The target is a Death-on-curing (Doc) family protein from an Alphaproteobacterium, possibly one domain of a longer chain. Doc proteins are best known as the toxin halves of bacterial toxin–antitoxin pairs. The binder is a nanobody of 119 residues, numbered straight along the chain, so the numbers don't follow an antibody scheme. Structures and outcomes here are all computed, not measured, and real experiments could disagree with them.

Target sequence: MTEPFWVSQAGVLRIHDLGLEIGGGAAGLRDAGLLASALARPVNLWAYGETDLFVLAAAYAEGIAGNHPFVDGNKRTGFMTADVFLARHGWLLSPVTDETHADMMVALARGQIDRGQAAAHFRDHAAPVP

Starting nanobody: QVKLQESGGGLVQPGESLTLSCAVSVRLSKIYEVGWYRQAPGKQREMVASIDTDGNIYYLDSVKGRFTVSRDNTKNTVKLQMNSLKPEDTAIYYCNALRLEGFSVKRYWGQGTQVTVSS

This is the structural model for those sequences.
């Protein structure tokens, strides 16, 4: 299994900035350590043998939304980071005009679904890059 | 929409070099990641090299040290310098861009340019 092209902390900060530009909210990184911890989750899973890209993407979403490192936009940033990770590895998530992805992220952040269920959501809404 | 136009492909001998160029129809500052994929006959398309907006670079293991991806934000171009070419590098090379549009990621492709390395 080739090591994935990880989304860097600088990359996540840029995703967060774009998310605020589009959807609003207060700027700010509340805790760089919480962000670093969130970004370590998928790397650690891979290091212990996880090869499923959708589980790794879900780990980004779970870690960022759950650790809440930003003032605002944590769920949005978590989702967009997972989306970018999948896209650079050959999977495009369906664009939606409804609440489908947002509802999944709310459920994940509230602990109503786990990482595996989030991975299934990403898998169900992804298509391979043509 | 983002339009991508490749140039620079051709027929070369093993060990020779080529430079592929890709013109991008929007400012590269609007593009999250840009790079190159290739597809050999009968194979799936694979990422060869890419560079994200923060300058992080990926190379496929088999091209590392021989290929260099770069971008010029002023000219809105992306280049792939291919040195020490081998017959195994024969493929159609596609320029590719990832753009964050709303809360979605979109991927754009060029038409491709043929690189043939004689055996």
């Amino acid at each position: 299994m080739t090591e994935p092209f990880w989304v860097s902390q600088a990359g996540v900060l840029r995703i967060h900035d774009l998310g605020l530009e589009i959807g609003g909210g207060a700027a700010g990184l509340r805790d760089a350590g919480l962000l670093a911890s969130a970004l370590a989750r998928p790397v650690n899973l891979w290091a212990y043998g996880e090869t499923d890209l959708f589980v790794l993407a879900a780990a980004y979403a779970e870690g960022i939304a759950g650790n809440h490192p930003f003032v605002d936009g944590n769920k949005r940033t978590g989702f967009m980071t997972a989306d970018v990770f999948l896209a650079r590895h050959g999977w495009l998530l369906s664009p939606v005009t409804d609440e489908t992805h947002a509802d999944m992220m709310v459920a994940l952040a509230r602990g109503q679904i786990d990482r595996g269920q989030a991975a299934a959501h990403f898998r169900d809404h992804a298509a391979p890059v043509p | 929409q983002v339009k991508l136009q490749e140039s620079g492909g051709g027929l070369v001998q093993p060990g020779e070099s080529l430079t592929l160029s890709c013109a991008v129809s929007v400012r590269l500052s609007k593009i999250y990641e840009v790079g190159w994929y290739r597809q050999a006959p009968g194979k799936q398309r694979e990422m060869v090299a890419s560079i994200d907006t923060d300058g992080n670079i990926y190379y496929l293991d088999s091209v590392k040290g021989r290929f260099t991806v770069s971008r010029d934000n002023t000219k809105n171009t992306v280049k792939l310098q291919m040195n020490s070419l081998k017959p195994e590098d024969t493929a159609i090379y596609y320029c590719n861009a990832l753009r964050l549009e709303g809360f979605s990621v979109k991927r754009y492709w060029g038409q491709g340019t043929q690189v043939t390395v004689s055996s």

The site is mostly helical. Target residues I15, L18, I22, F79, M80 and V84 give it a greasy middle, and charged residues sit among them: R14, R76 and R88 are positive, D83 is negative. Strand residues W91, L92 and L93 lie to one side, and loop residues such as T2, F5, S8, V129 and P130 complete the surface.

In the starting model, CDR1 supplies Y32, which touches the target's I15 and V84, and E33, which forms a salt bridge with R88. CDR2 supplies T53, D54, N56 and Y58, which meet R14, A10, S8 and F5 respectively. CDR3 does much of the rest: L98 sits against A87 and R88, L100 against L18, and F103 against I22, R76 and M80. V105 covers D83, V84 and A87, and R107 hydrogen-bonds to the backbone of A87. Each trial below changes one binder residue of the incumbent, the best design so far.

### Trial 1: V105L

This mutation scores below the incumbent, so the starting design stays. V105 is in CDR3. Its side chain rests on the target's D83, V84 and A87, and its own backbone hydrogen-bonds to D83. The model can't place L105 reliably, so there are no new contacts to compare. Leucine is just as greasy as valine but larger, so the likeliest problem is lack of room.

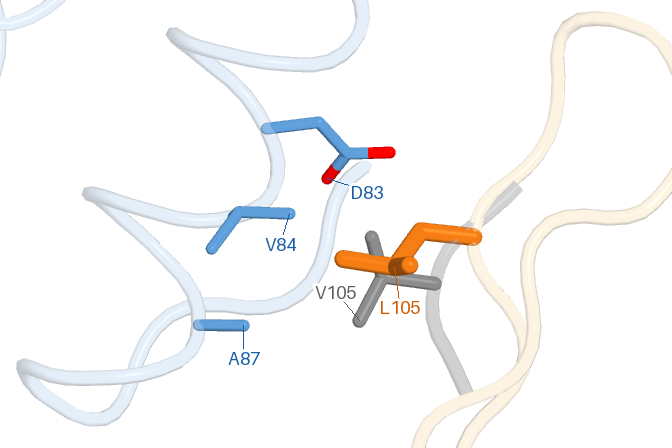
V105L, with the old side chain in gray, the new one in orange and target residues D83, V84 and A87 in blue. Here and below, any dashes link polar atoms that lie close in one sampled model; the text counts only contacts that most of the models share.

### Trial 2: V105H

Histidine at the same position is also inferior by the score, and the starting design remains the incumbent. What is at stake is again the contact with the target's D83, V84 and A87. H105 has no dependable placement either. Histidine is both bulkier and more polar than valine, and either trait could hurt beside V84 and A87. The nearby acid, D83, evidently doesn't make up for it in the model.

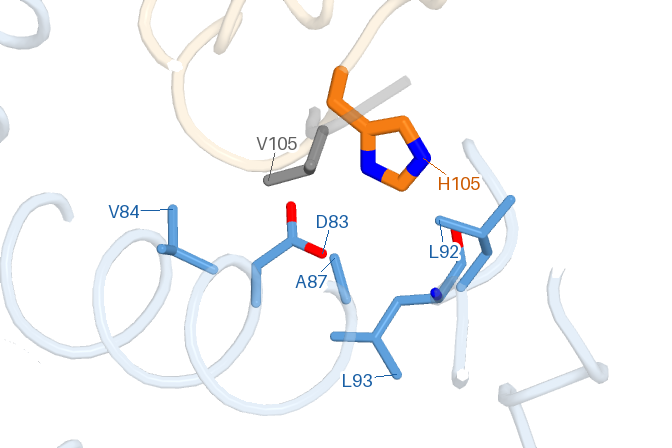
V105H beside target residues D83, V84, A87, L92 and L93.

### Trial 3: Y32T

By the model, this mutation is far more likely to bind than the incumbent, and it is carried forward. Y32, in CDR1, lies against the target's I15 and V84. T32 is much smaller and keeps only V84.

The changes elsewhere are mixed. The binder's R45 now reaches P130, D52 reaches F5 and L100 adds V84, while T53 loses its hydrogen bond to R14. A smaller residue may let the nanobody settle better as a whole, but that is an inference, and the contacts alone don't account for so large a gain.

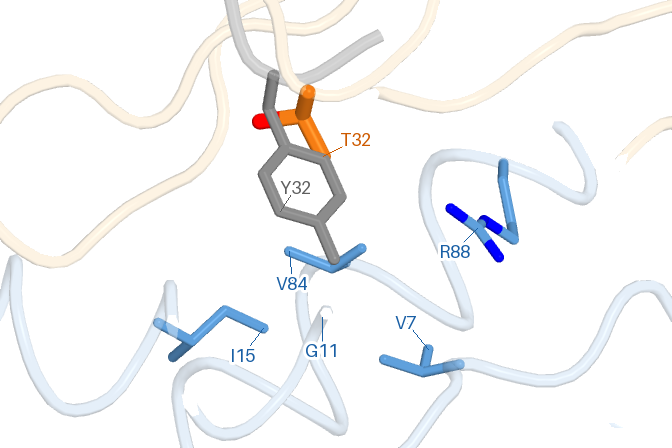
Y32T beside target residues V7, G11, I15, V84 and R88.

### Trial 4: R107F

This one underperforms the incumbent in silico by a wide margin and is dropped. R107, in CDR3, hydrogen-bonds through its side chain to the backbone of the target's A87 and also touches V129. F107 still has plenty of contact, with A87, L92 and V129, but it can't make that hydrogen bond.

Three contacts elsewhere go too: R45 with P130, D52 with F5, and the backbone hydrogen bond from V105 to D83. The likely lesson is that greasy contact here doesn't replace arginine's polar one.

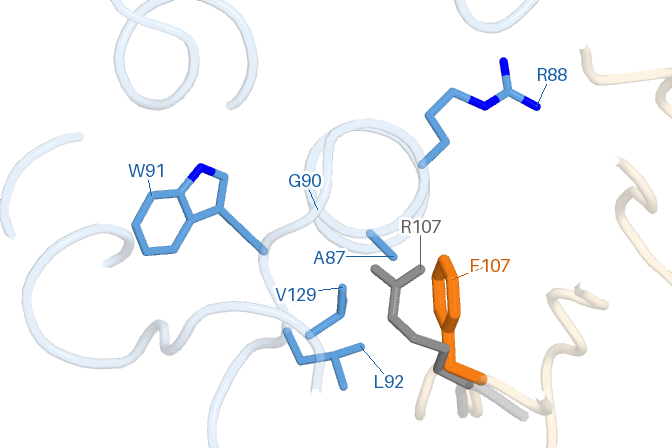
R107F beside target residues A87, R88, G90, W91, L92 and V129.

### Trial 5: L98M

Methionine at 98 scores far below the incumbent, which stays in place. L98, in CDR3, sits against the target's A87 and R88, and M98 touches the same two residues. The local contacts therefore explain nothing.

The differences lie further off. E33 gains F5 and R107 gains L92, but R45 loses P130, D52 loses its salt bridge with R88, and V105 loses its backbone hydrogen bond to D83. Methionine is more flexible than leucine and may hold this spot less firmly, though the size of the drop remains largely unexplained.

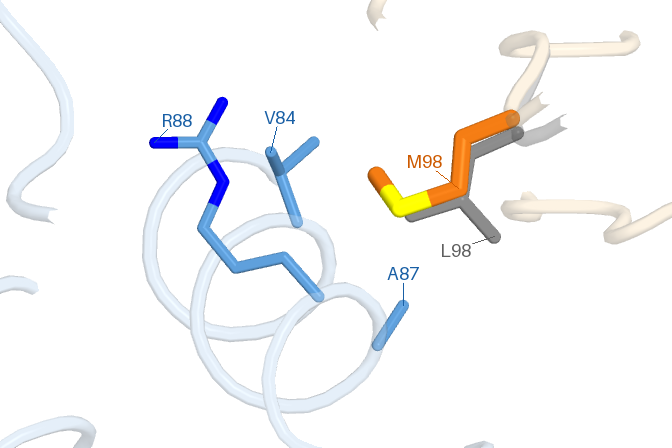
L98M beside target residues V84, A87 and R88.

### Trial 6: D54T

The model makes this variant far less likely to bind, and the incumbent is unchanged. D54, in CDR2, forms a salt bridge with the target's R14, and its side chain hydrogen-bonds to the backbone of G11. T54 does neither and only touches A10.

The binder's S29 picks up a backbone hydrogen bond to R14, while T53 loses its contact with R14 and D52 its contact with F5. Threonine has no charge to offer an arginine, which probably accounts for much of the loss.

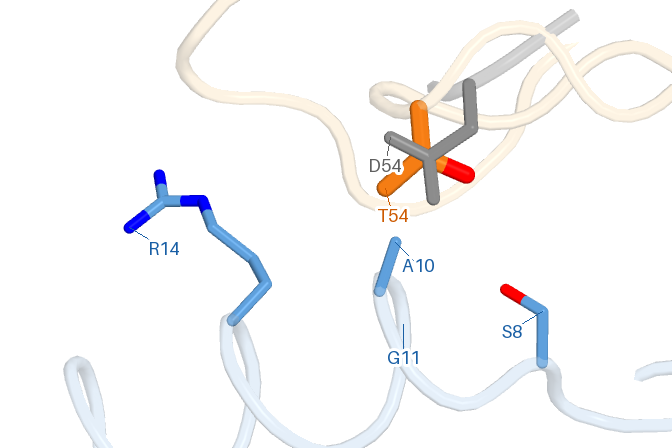
D54T beside target residues S8, A10, G11 and R14.

### Trial 7: Y58S

Far inferior by the score, this mutation is not kept. Y58, in CDR2, lays its ring against the target's T2 and F5. S58 can't be positioned with any certainty, so its own contacts are unknown. Serine is small and has no ring, so it presumably leaves F5 without a partner.

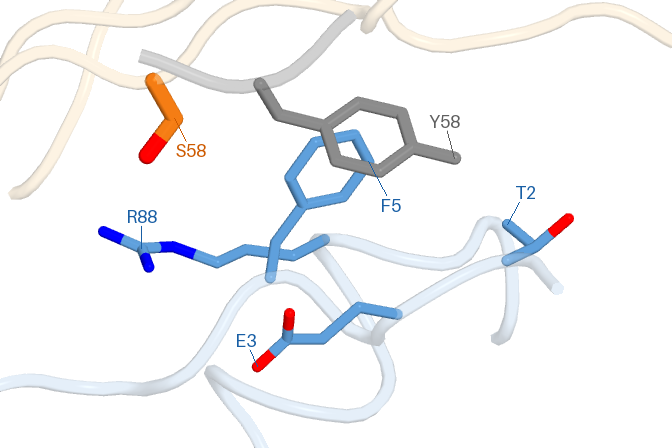
Y58S beside target residues T2, E3, F5 and R88.

### Trial 8: F103V

Valine at 103 falls far short of the incumbent's score and is set aside. F103, in CDR3, reaches into the greasy middle of the site, touching the target's G19, I22, G23, R76 and M80. The pose of V103 is too uncertain to read. Valine is also greasy, so size is the more likely issue: it is probably too small to cover the same patch.

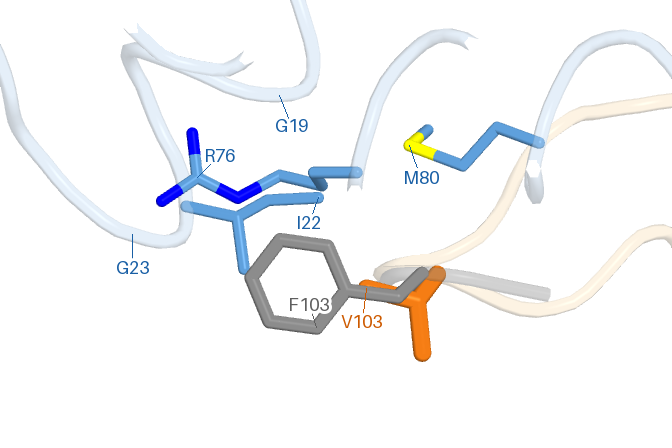
F103V beside target residues G19, I22, G23, R76 and M80.

### Trial 9: D54Q

Glutamine at 54 scores far below the incumbent, which carries on unchanged. This position faces the target's R14 and the backbone of G11. The model doesn't settle on a place for Q54. Glutamine can still hydrogen-bond but carries no charge, so this result, like that of threonine, fits the idea that the negative charge opposite R14 matters.

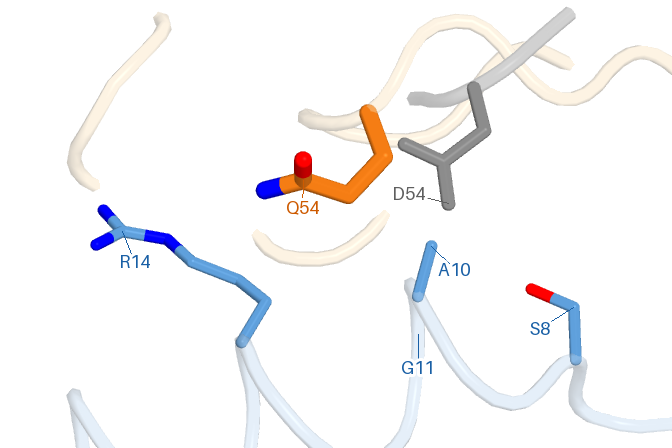
D54Q beside target residues S8, A10, G11 and R14.

### Trial 10: L100Y

This mutation underperforms badly in silico, and the incumbent holds. L100, in CDR3, nestles among the target's L18, M80 and V84, all greasy. No reliable position emerges for Y100. Tyrosine is larger than leucine and brings a polar hydroxyl, and either could be unwelcome in such a setting.

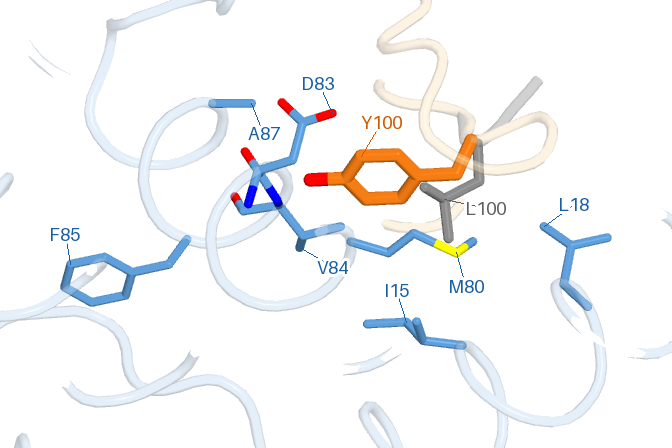
L100Y, with the variant laid onto the earlier design's pose, beside target residues I15, L18, M80, D83, V84, F85 and A87.

### Trial 11: G102S

Serine in place of glycine is far less likely to bind, by the model, and is not carried forward. G102, in CDR3, has only glancing contact with the target's L18, I22 and M80. S102 is much the same, grazing I22, M80 and the target's D98.

Elsewhere, D52 loses its contact with F5. Glycine is the most flexible residue, so the loop may need that freedom here, but the contacts don't show why the drop is so large.

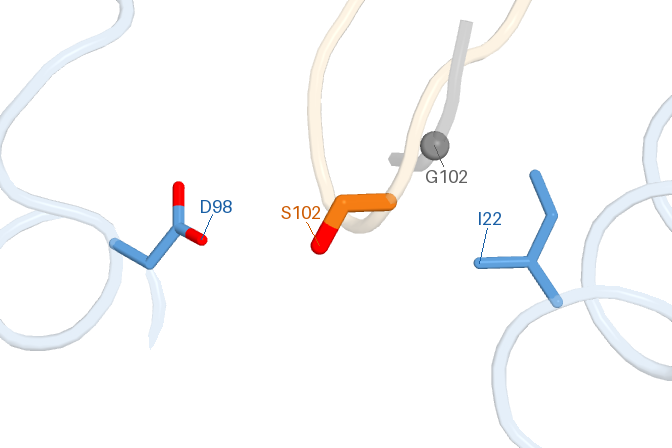
G102S beside target residues I22 and D98.

### Trial 12: Y58N

Asparagine at 58 is far inferior by the score, so Y58 stays. As with serine, what is given up is the ring's contact with the target's T2 and F5, and the new side chain has no trustworthy placement. Asparagine is bigger than serine but still polar and ringless, which suggests that an aromatic residue suits F5 better.

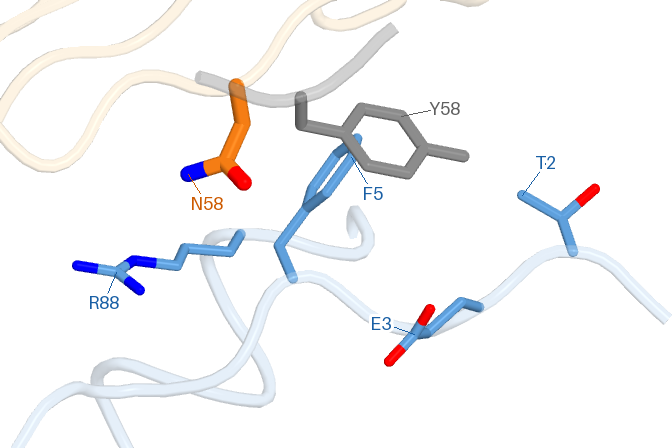
Y58N beside target residues T2, E3, F5 and R88.

### Trial 13: S104L

This mutation outperforms the incumbent in silico and becomes the new one, on top of Y32T. S104, in CDR3, merely grazes the target's D83. L104 instead rests against F79, L93 and P95, three greasy residues that the small, polar serine doesn't engage.

R107 also gains contact with L92. Matching a greasy side chain to a greasy patch is the natural explanation, and here the contacts support it.

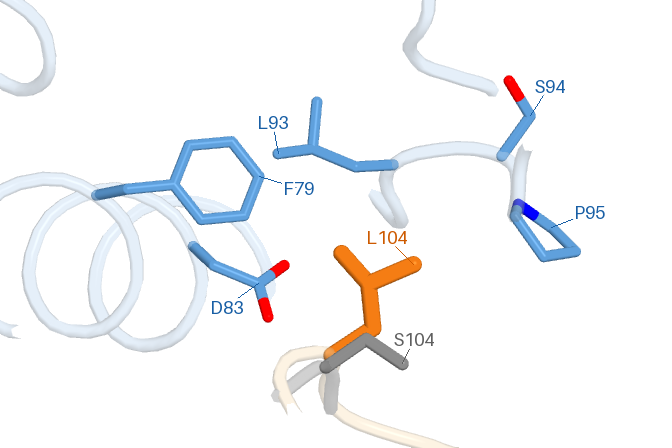
S104L beside target residues F79, D83, L93, S94 and P95.

### Trial 14: T32Y

Putting tyrosine back at 32 scores far below the incumbent, so T32 stays. The local contacts would suggest otherwise: T32 touches only the target's V84, while Y32 touches G11, I15 and V84, and L100 gains I15.

The losses are elsewhere. Y37 lets go of V129, R45 loses its backbone-to-backbone hydrogen bond with P130, and L98 loses R88. The bulk of tyrosine may cost more across the interface than it earns locally.

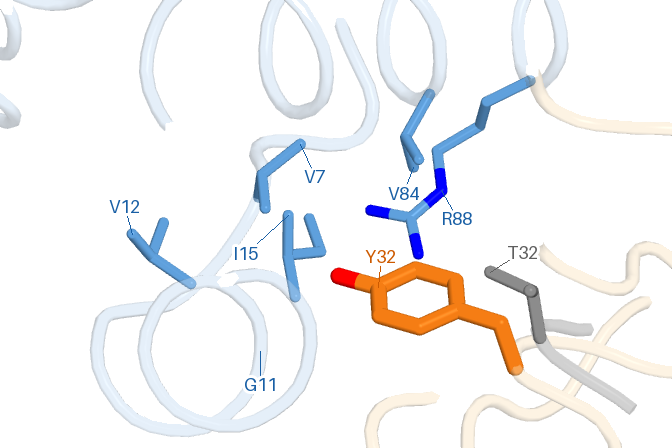
T32Y beside target residues V7, G11, V12, I15, V84 and R88.

### Trial 15: G102D

Aspartate at 102 is less likely to bind than the incumbent, by the model, and is dropped. G102 grazes the target's I22 and M80, and D102 only I22. R45 also loses both its contact and its backbone hydrogen bond with P130. A charged side chain gains nothing visible beside a greasy residue like I22, and any residue other than glycine makes the loop less flexible.

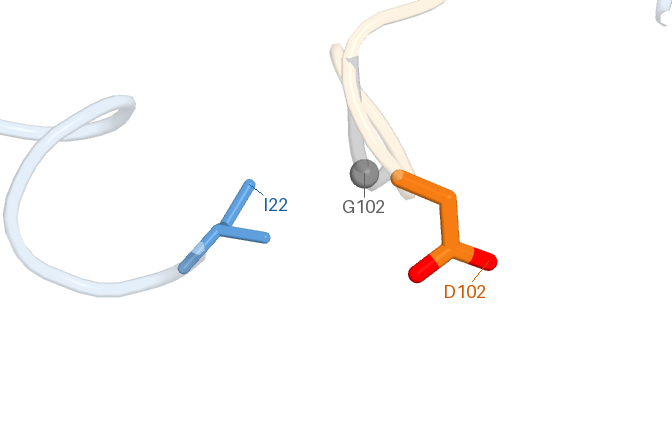
G102D beside target residue I22.

### Trial 16: F103G

Removing the side chain at 103 gives a score below the incumbent's, and F103 stays. The phenylalanine covers the target's I22, R76 and M80. G103 has only faint contact with I22, F79, M80 and D83. With no side chain, glycine can't fill the space the ring occupied, which is probably the main cost.

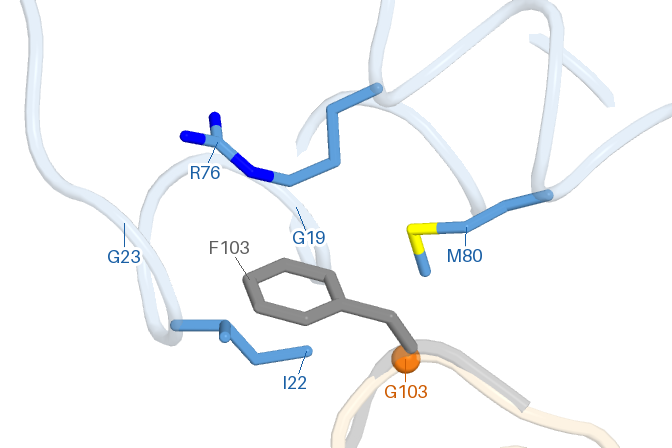
F103G beside target residues G19, I22, G23, R76 and M80.

### Trial 17: D54T

Threonine at 54, now tried with T32 and L104 both in place, again scores far below the incumbent. D54 touches the target's A10 and R14, forms a salt bridge with R14 and hydrogen-bonds to the backbone of G11. T54 keeps only A10.

E33 gains F5 and Y37 gains a hydrogen bond to the backbone of R88, but Y37 loses V129, R45 loses its backbone hydrogen bond with P130, and T53 loses R14. The missing charge opposite R14 is again the simplest explanation.

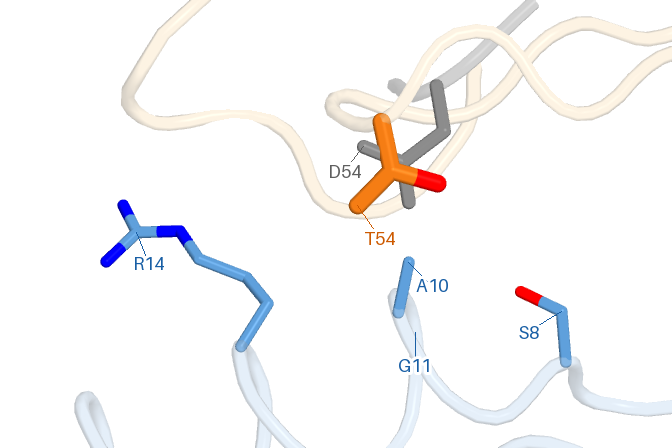
D54T beside target residues S8, A10, G11 and R14.

### The best design and what this target wants

The best design is the start plus Y32T and S104L, and by the model it is far more likely to bind than the start.

Final nanobody: QVKLQESGGGLVQPGESLTLSCAVSVRLSKITEVGWYRQAPGKQREMVASIDTDGNIYYLDSVKGRFTVSRDNTKNTVKLQMNSLKPEDTAIYYCNALRLEGFLVKRYWGQGTQVTVSS

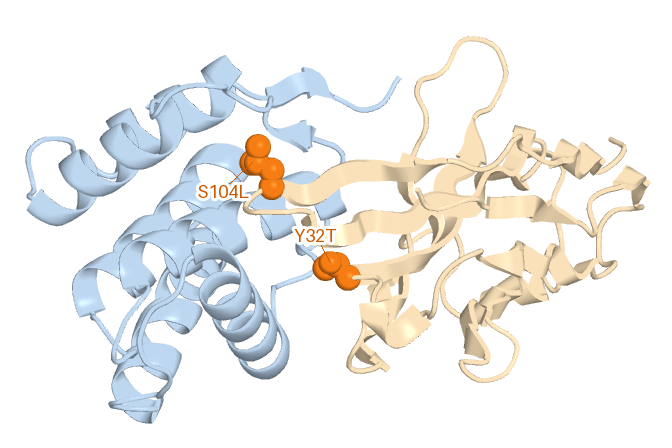
The whole final complex, with the target in pale blue, the binder in pale orange and the side chains that differ from the start as orange spheres.

The predictions favor a greasy CDR3 set against the helices. Position 103 wants a large aromatic, since both valine and glycine score lower. Positions 98 and 100 want leucine over the single alternative tried at each, methionine and tyrosine. Position 104 wants a greasy residue that reaches F79, L93 and P95. Position 105 wants compact valine, as leucine and histidine both do worse.

Polar contacts matter at the edges. Position 54 wants a negative charge facing R14, and neither threonine nor glutamine replaces it. Position 107 wants arginine, which bonds to the backbone of A87, over phenylalanine. Position 58 wants an aromatic ring for F5, not a small polar residue. E33 and D52 both form salt bridges with R88 in the final model, but neither was varied, so their importance is untested.

The things to avoid are bulk at 32, where threonine beats tyrosine in both comparisons, and any side chain at 102, where serine and aspartate both lose to glycine. The contacts explain these two preferences least well, so they deserve the most caution. Position 32 also carries a broader warning: more local contacts don't guarantee a better predicted binder.